A histidine, able both to pack and to hydrogen-bond, sat on a helix beside a β-strand in the target, the Bet v I/Major latex protein domain-containing protein of Coptis chinensis. A 69-residue minibinder was modelled across that helix and strand. All structures and effects on binding described here were computed, not measured.

Target: MAGVCKAVSEKEVKCSPHKFYELIKESLHDLPAIFPEGYTDGQILEGDGKSEGSLRLWKYLLPGSTEEMTVKARTAKQDDVNMIIVLYVEEGDVHDHYKHFSVTIQVSPKGGGSLVKWTVEFEKHHGEIPDPHHYLDLFNTLTEKVDAHIHKA

Starting binder: GWELESISAIPFEDAYDGETYVVETLYFRSKEDGTLHAYPFDYDADDLEYAEEQREEMIEQMLEEIDAQ

A model of the two together, with the target as the first chain:
């Protein structure tokens, strides 16, 4: 029987935590601009796209796939003090496999730079469905795209 | 303990230098609670020796954490 599961990804980056957090937060408005290989479209459906309660539509390609997928994700929590964003999937192709799917981004100090943590909480329709590795691959690539953009700016 | 479950390697092109990099992720499974832990690192696609050294170092680090339990 499927239950609520968790997958965690941690990556250190050299830029300051606040700088990284502000850019990843801003990048959610136009993911194709920073990461066109993974995100083919993005729209704000409700809210201003920058604050808690915003609803966004994204179209994306999982690593290794040519199948374009769609998601509508709500910013369920945005804590700018602790640098935490929670995105909850309200509708999307991800629901073919998972009843619930939420993603937490947390940025924190680590050494002279930052630790970027992605937590995926999900509930499978049944226990034989694999964990969402390809989503973590997508998110880790986004982390590198954001970090690379900071160096350019 | 921990079990290395899989490795992924995703290439990307850096927008401002035009070079190809790889994000490689080592996926470990906790035998105690079943949680998946992902440890990504990146390298220049041409620097395979560096990639091998980093991969081995990360695996060794996880083994040390297991031993410390």
């Amino acid at each position: 029987m499927a239950g609520v599961c968790k997958a965690v990804s941690e990556k250190e980056v050299k830029c300051s935590p606040h700088k990284f957090y502000e850019l990843i937060k801003e990048s959610l408005h136009d993911l194709p601009a920073i990461f066109p290989e993974g995100y083919t479209d993005g729209q704000i459906l409700e809210g201003d796209g920058k604050s808690e309660g915003s609803l966004r539509l994204w179209k994306y390609l999982l690593p290794g796939s040519t199948e374009e997928m769609t998601v509508k994700a709500r910013t369920a929590k945005q804590d700018d003090v602790n640098m935490i964003i929670v995105l909850y999937v309200e509708e999307g192709d991800v629901h073919d496999h998972y009843k619930h799917f939420s993603v937490t981004i947390q940025v924190s100090p680590k050494g002279g730079g930052s630790l970027v943590k992605w937590t995926v909480e999900f509930e499978k329709h049944h226990g034989e469905i694999p964990d969402p590795h390809h989503y973590l691959d997508l998110f880790n690539t986004l982390t590198e795209k954001v970090d690379a953009h900071i160096h350019k700016a | 303990g921990w079990e290395l479950e899989s490795i992924s390697a995703i290439p990307f092109e850096d927008a401002y230098d035009g070079e190809t990099y790889v994000v490689e992720t080592l996926y470990f499974r906790s035998k105690e609670d079943g949680t998946l832990h992902a440890y990504p690192f990146d390298y220049d696609a041409d620097d395979l020796e560096y990639a091998e050294e980093q991969r081995e170092e990360m695996i060794e680090q996880m083994l040390e954490e297991i031993d410390a339990q």

Y27S: a far worse binder than the start, by prediction. Tyr27, on the binder's second strand, had lain against target His133, Leu136 and Asp137, hydrogen-bonding to the histidine's backbone and to the aspartate. With serine, no reliable pose emerged, suggesting that a hydroxyl without the ring's reach and surface was insufficient.

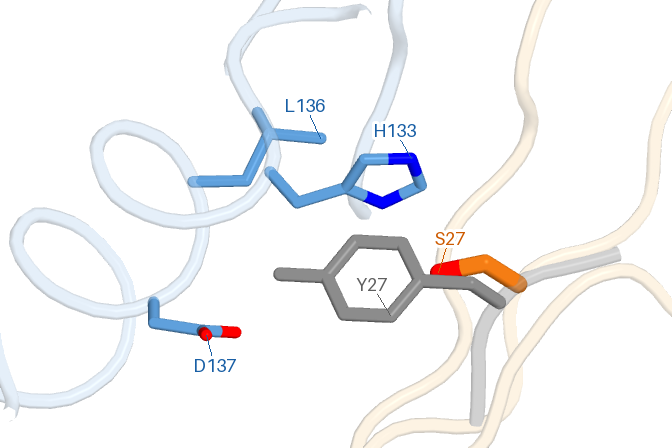
Y27S near target His133, Leu136 and Asp137, with the old side chain gray, the new one orange and target residues blue. Each close-up shows one of several predicted models, with close polar atoms joined by dashes; only those that persist from model to model count as bonds in the text.

Modelling of T35I indicated essentially unaltered binding. On the binder's third strand, isoleucine rested against target Lys6 as threonine had, so extra hydrophobicity apparently offered little. The start was retained.

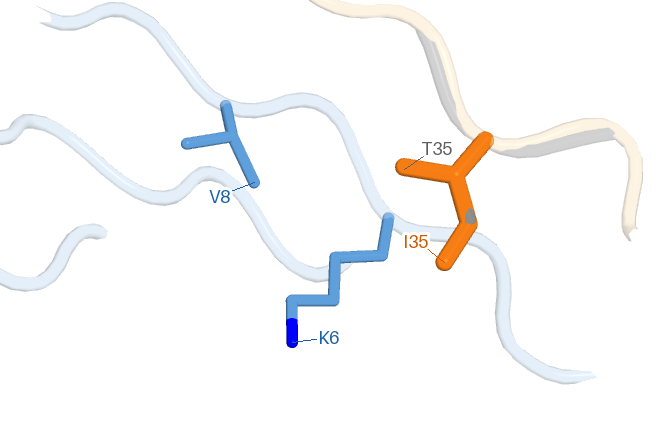
T35I beside target Lys6 and Val8.

Carrying L36I, the binder was expected to bind about as well as the start, which stayed in place. This third-strand residue kept its backbone hydrogen bonds to target Lys6 and Val8 and its packing against Ala7 and His133, and also reached Asp131. Possibly offsetting that, binder Glu5 neared the like-charged Asp131, and binder Tyr27 lost some contact with target Asp137.

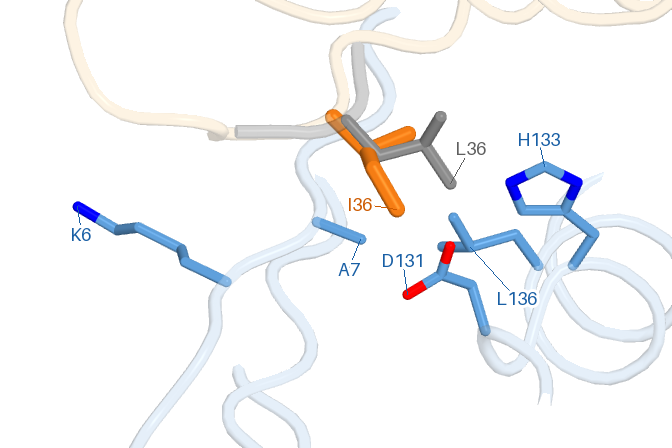
L36I among target Lys6, Ala7, Asp131 and His133.

L36I with A38L, compared with the start, was predicted to reduce affinity sharply, leaving no dependable pose. Binder Ala38 had paired its backbone with target Val8 and Glu10 while touching Ser9. Since L36I alone was tolerated, the larger residue at position 38 probably crowded the paired strands.

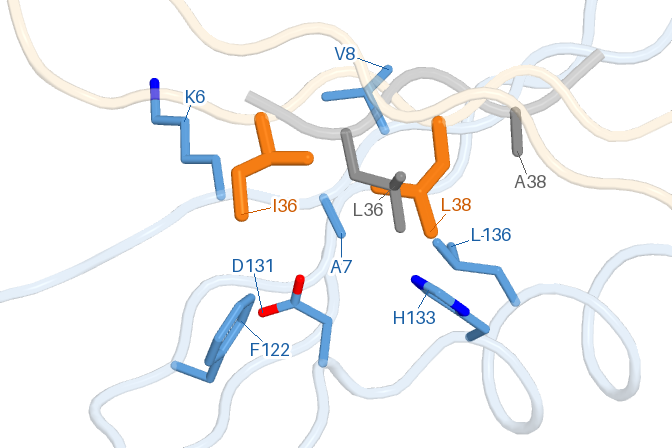
A38L and L36I near target Lys6, Ala7, Val8, Phe122 and His133.

The F12L variant's computed binding fell far below that of the start. Phe12, on the binder's first strand, had covered target Glu144 and Lys145, whose charged tips sit on hydrocarbon stems. The leucine variant could not be placed reliably, perhaps because those stems suited a broad, flat ring.

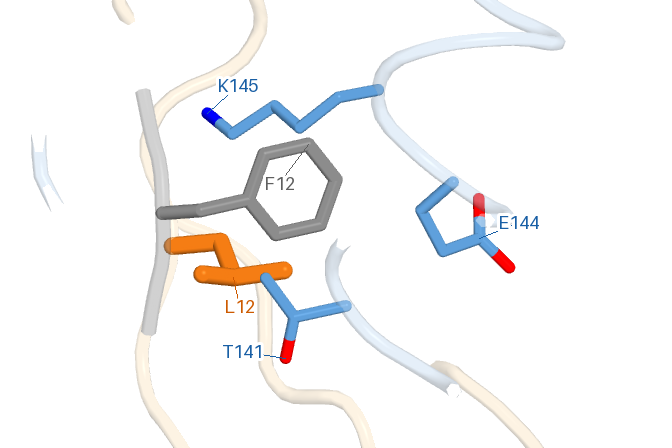
F12L beside target Thr141, Glu144 and Lys145.

T35E: a better predicted binder. Glutamate kept the packing against target Lys6 and added a salt bridge to it, although binder Leu36 lost its backbone bond to that lysine. Because isoleucine had changed little here, charge was the likely benefit. This became the best design so far.

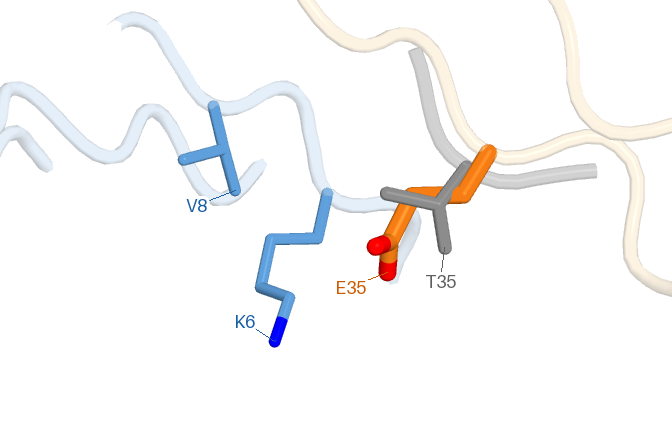
T35E beside target Lys6 and Val8.

Modelling of Y16V with E35D indicated impaired binding. In a binder loop, valine still touched target Lys152 but lacked tyrosine's hydrogen bond to it, while aspartate kept the salt bridge to target Lys6. Binder Asp14 gained a salt bridge to Lys152 and binder Leu36 regained its backbone bond, but binder Thr25 lost its hydrogen bond to target Asn140. Neither mutation could be blamed individually.

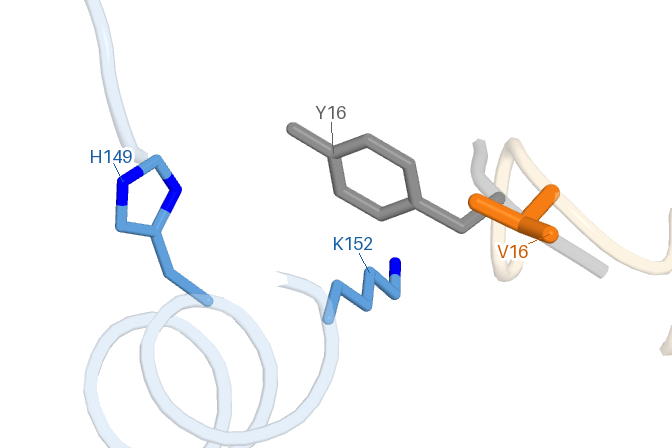
Y16V near target His149 and Lys152.

Carrying S8E, the binder was expected to be weaker than the best design so far. Ser8, on its first strand, had hydrogen-bonded to target Asp137. Glutamate found no lasting partner and the pose changed, plausibly because a longer, negative side chain was repelled by that aspartate.

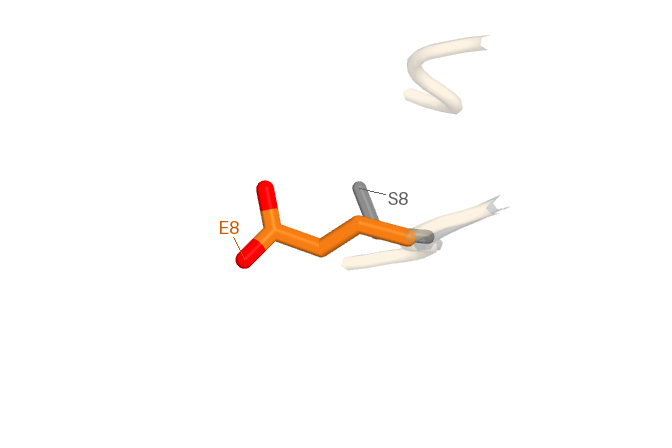
S8E, with the old binder laid onto the new pose and no target residue near enough to draw.

Y27N with R29H, compared with the best design so far, was predicted to reduce affinity greatly, and no trustworthy pose remained. On the binder's second strand, Tyr27 had engaged target His133, Leu136 and Asp137, and Arg29 had formed a salt bridge with target Asp131. Both replacements were shorter, and histidine is mostly neutral, so either could have contributed.

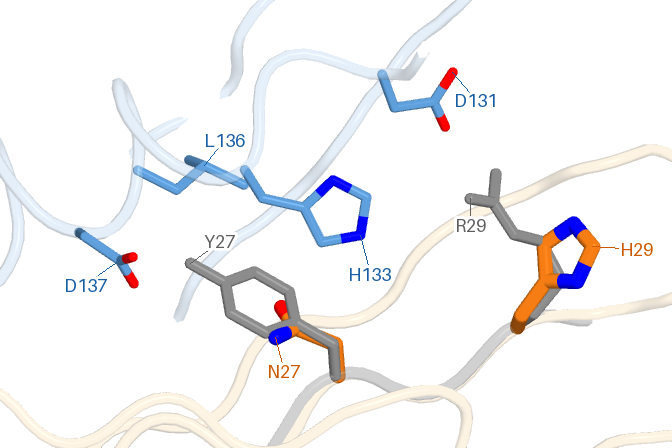
Y27N and R29H laid onto the earlier pose, near target Asp131, His133, Leu136 and Asp137.

The Y16L variant's modelled binding paralleled that of the best design so far, and it was not adopted. Leucine kept the packing against target Lys152 without the hydrogen bond, while binder Asp17 gained a salt bridge to that lysine. Tyrosine's hydroxyl therefore seemed replaceable in this loop.

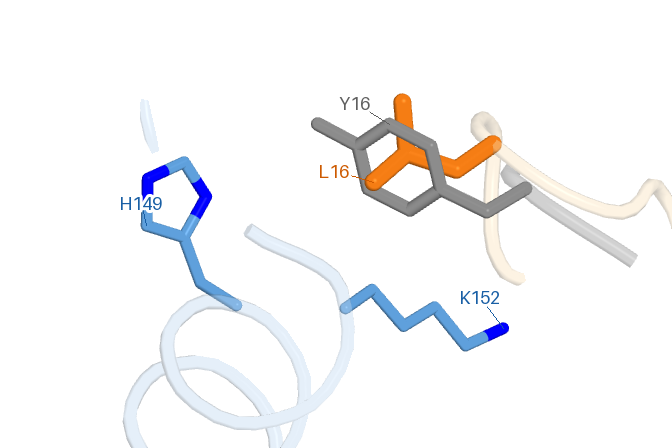
Y16L near target His149 and Lys152.

F12Y with Y27Q: a far worse binder in the prediction, with no settled pose. One mutation added a hydroxyl to the ring facing target Glu144 and Lys145, and the other removed the ring facing target His133 and Leu136. The Y27S result made the lost ring a plausible cause, but F12Y was never tested alone.

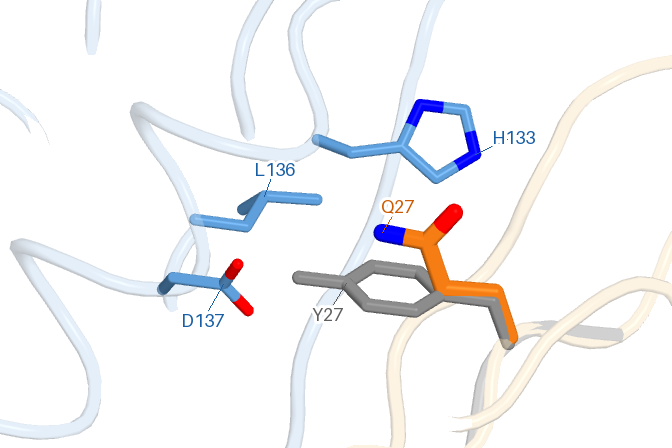
Y27Q laid onto the earlier pose, near target His133, Leu136 and Asp137.

Modelling of H37Y with F41G indicated severely impaired binding and gave no reliable placement. These third-strand binder residues had only grazed target Val8 and Lys11, respectively, so their contacts explained little. Flexible glycine might have destabilized the strand, or tyrosine might have crowded it.

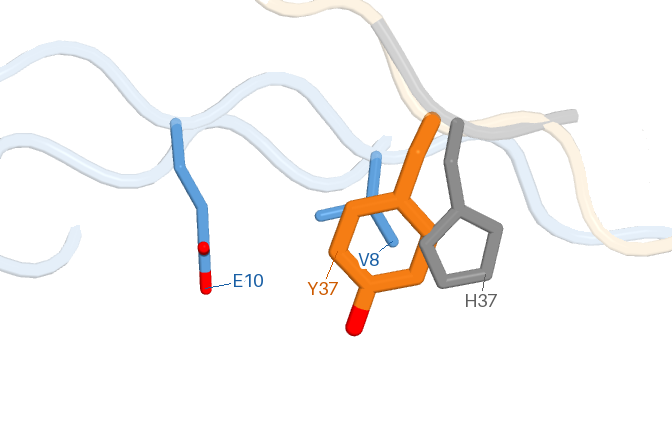
H37Y beside target Val8 and Glu10.

Carrying S8E and D42S, the binder was expected to bind more weakly than the best design so far. Position 8 again lost its hydrogen bond to target Asp137. Binder Asp42, on the third strand, had formed a salt bridge with target Lys11 while lying against the like-charged Glu144. In an altered pose, serine instead touched target Pro17 and hydrogen-bonded to His18. S8E alone had also shifted the pose, leaving the serine's role unclear.

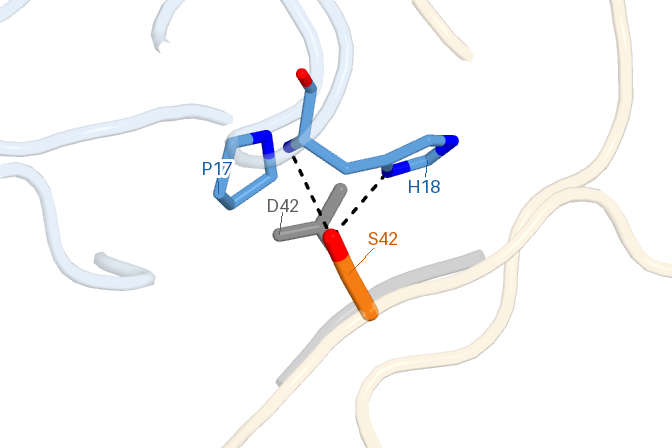
D42S near target Pro17 and His18, with the old binder laid onto the new pose.

I10V with Q61K, compared with the best design so far, was predicted to enhance affinity, and both were carried forward. On the binder's first strand, the smaller valine kept isoleucine's contacts with target Pro63 and Asp137. On its helix, Lys61 brushed target Glu12, where glutamine had made no lasting contact. A neater fit or a weak charge attraction could have helped, but the two were not separated.

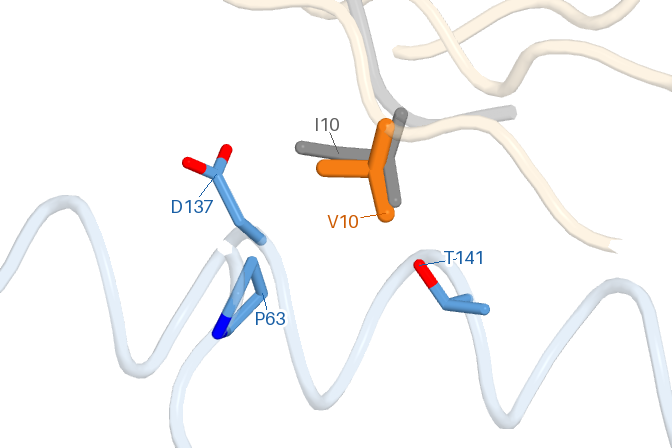
I10V near target Pro63, Asp137 and Thr141.

The E35T variant underperformed the best design so far in computed binding. Threonine still touched target Lys6, and binder Leu36 recovered its backbone bond there, but the salt bridge disappeared, as did binder Asp42's packing against target Glu144. This reversal supported the value of a negative charge at position 35.

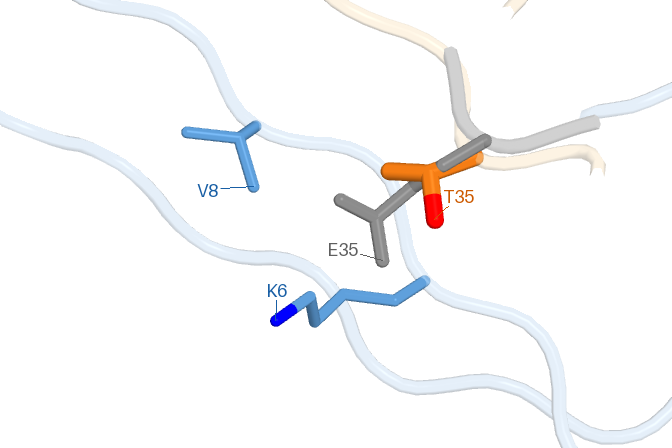
E35T beside target Lys6 and Val8.

V10E: a much worse predicted binder. Glutamate lost valine's contacts with target Pro63 and Asp137, and binder Glu13 lost a backbone hydrogen bond to target Lys145. A spot that accepted isoleucine and valine probably could not accommodate an acid so near the aspartate.

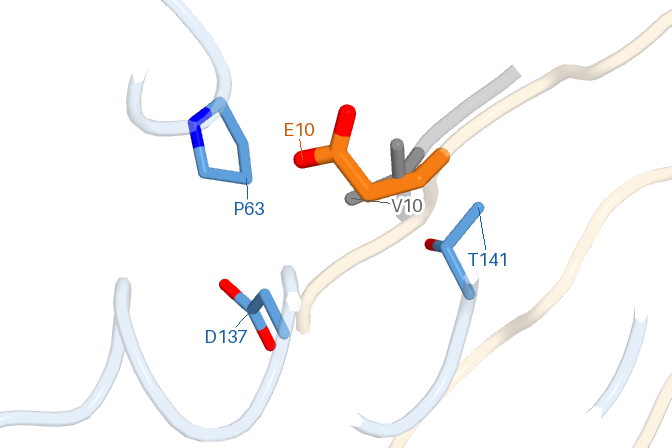
V10E near target Pro63, Asp137 and Thr141.

Modelling of I66L indicated improved binding, and the mutation was kept. Neither residue, on the binder's helix, held any contact with the target, and binder Pro40 stopped touching target Glu10. The contacts did not explain the gain.

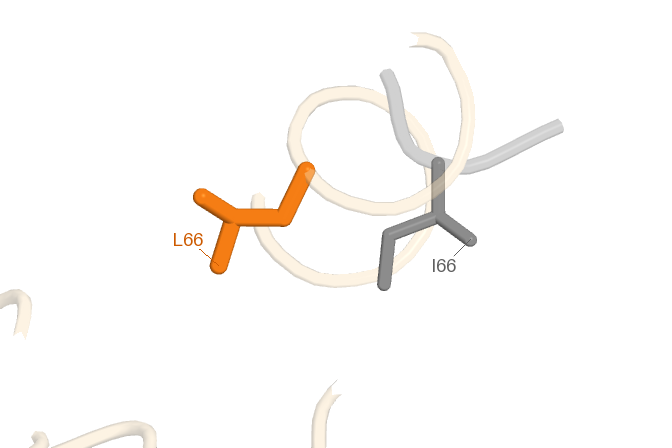
I66L, with no target residue near enough to draw.

The best design overall combined I10V, T35E, Q61K and I66L. Its interface was modelled with confidence, and its predicted binding was far better than the start's.

Final binder: GWELESISAVPFEDAYDGETYVVETLYFRSKEDGELHAYPFDYDADDLEYAEEQREEMIEKMLEELDAQ

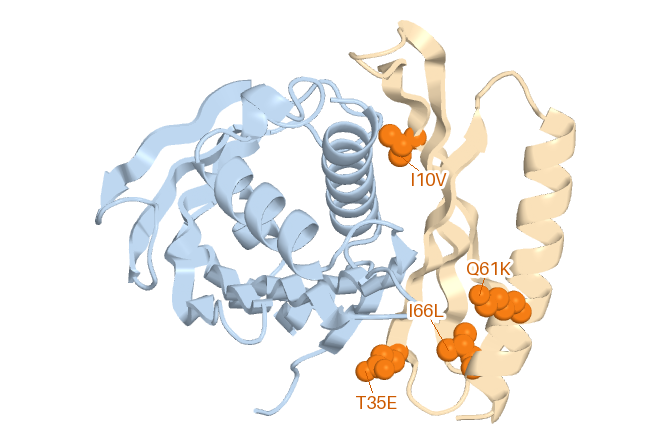
The final complex, with the target pale blue, the binder pale orange and side chains that differ from the start as orange spheres.

The predictions favored a binder whose third strand paired with the backbone of target Val8 and Glu10, with a small alanine at binder position 38, leucine or isoleucine at 36, and glutamate at 35 facing target Lys6. Along the target's helical face, they favored the binder's aromatic Tyr27 against His133 and Leu136, and its Phe12 against Glu144 and Lys145. Near target Asp137, they preferred a small hydrogen-bonding residue at binder position 8 and a compact hydrophobic one at 10. Binder Arg29 and Asp42 supplied salt bridges whose separate worth was untested, while position 16 tolerated leucine. The changes to avoid were acids at 8 or 10, loss of the ring at 12 or 27, the pairing of H37Y with F41G, and probably bulk at 38.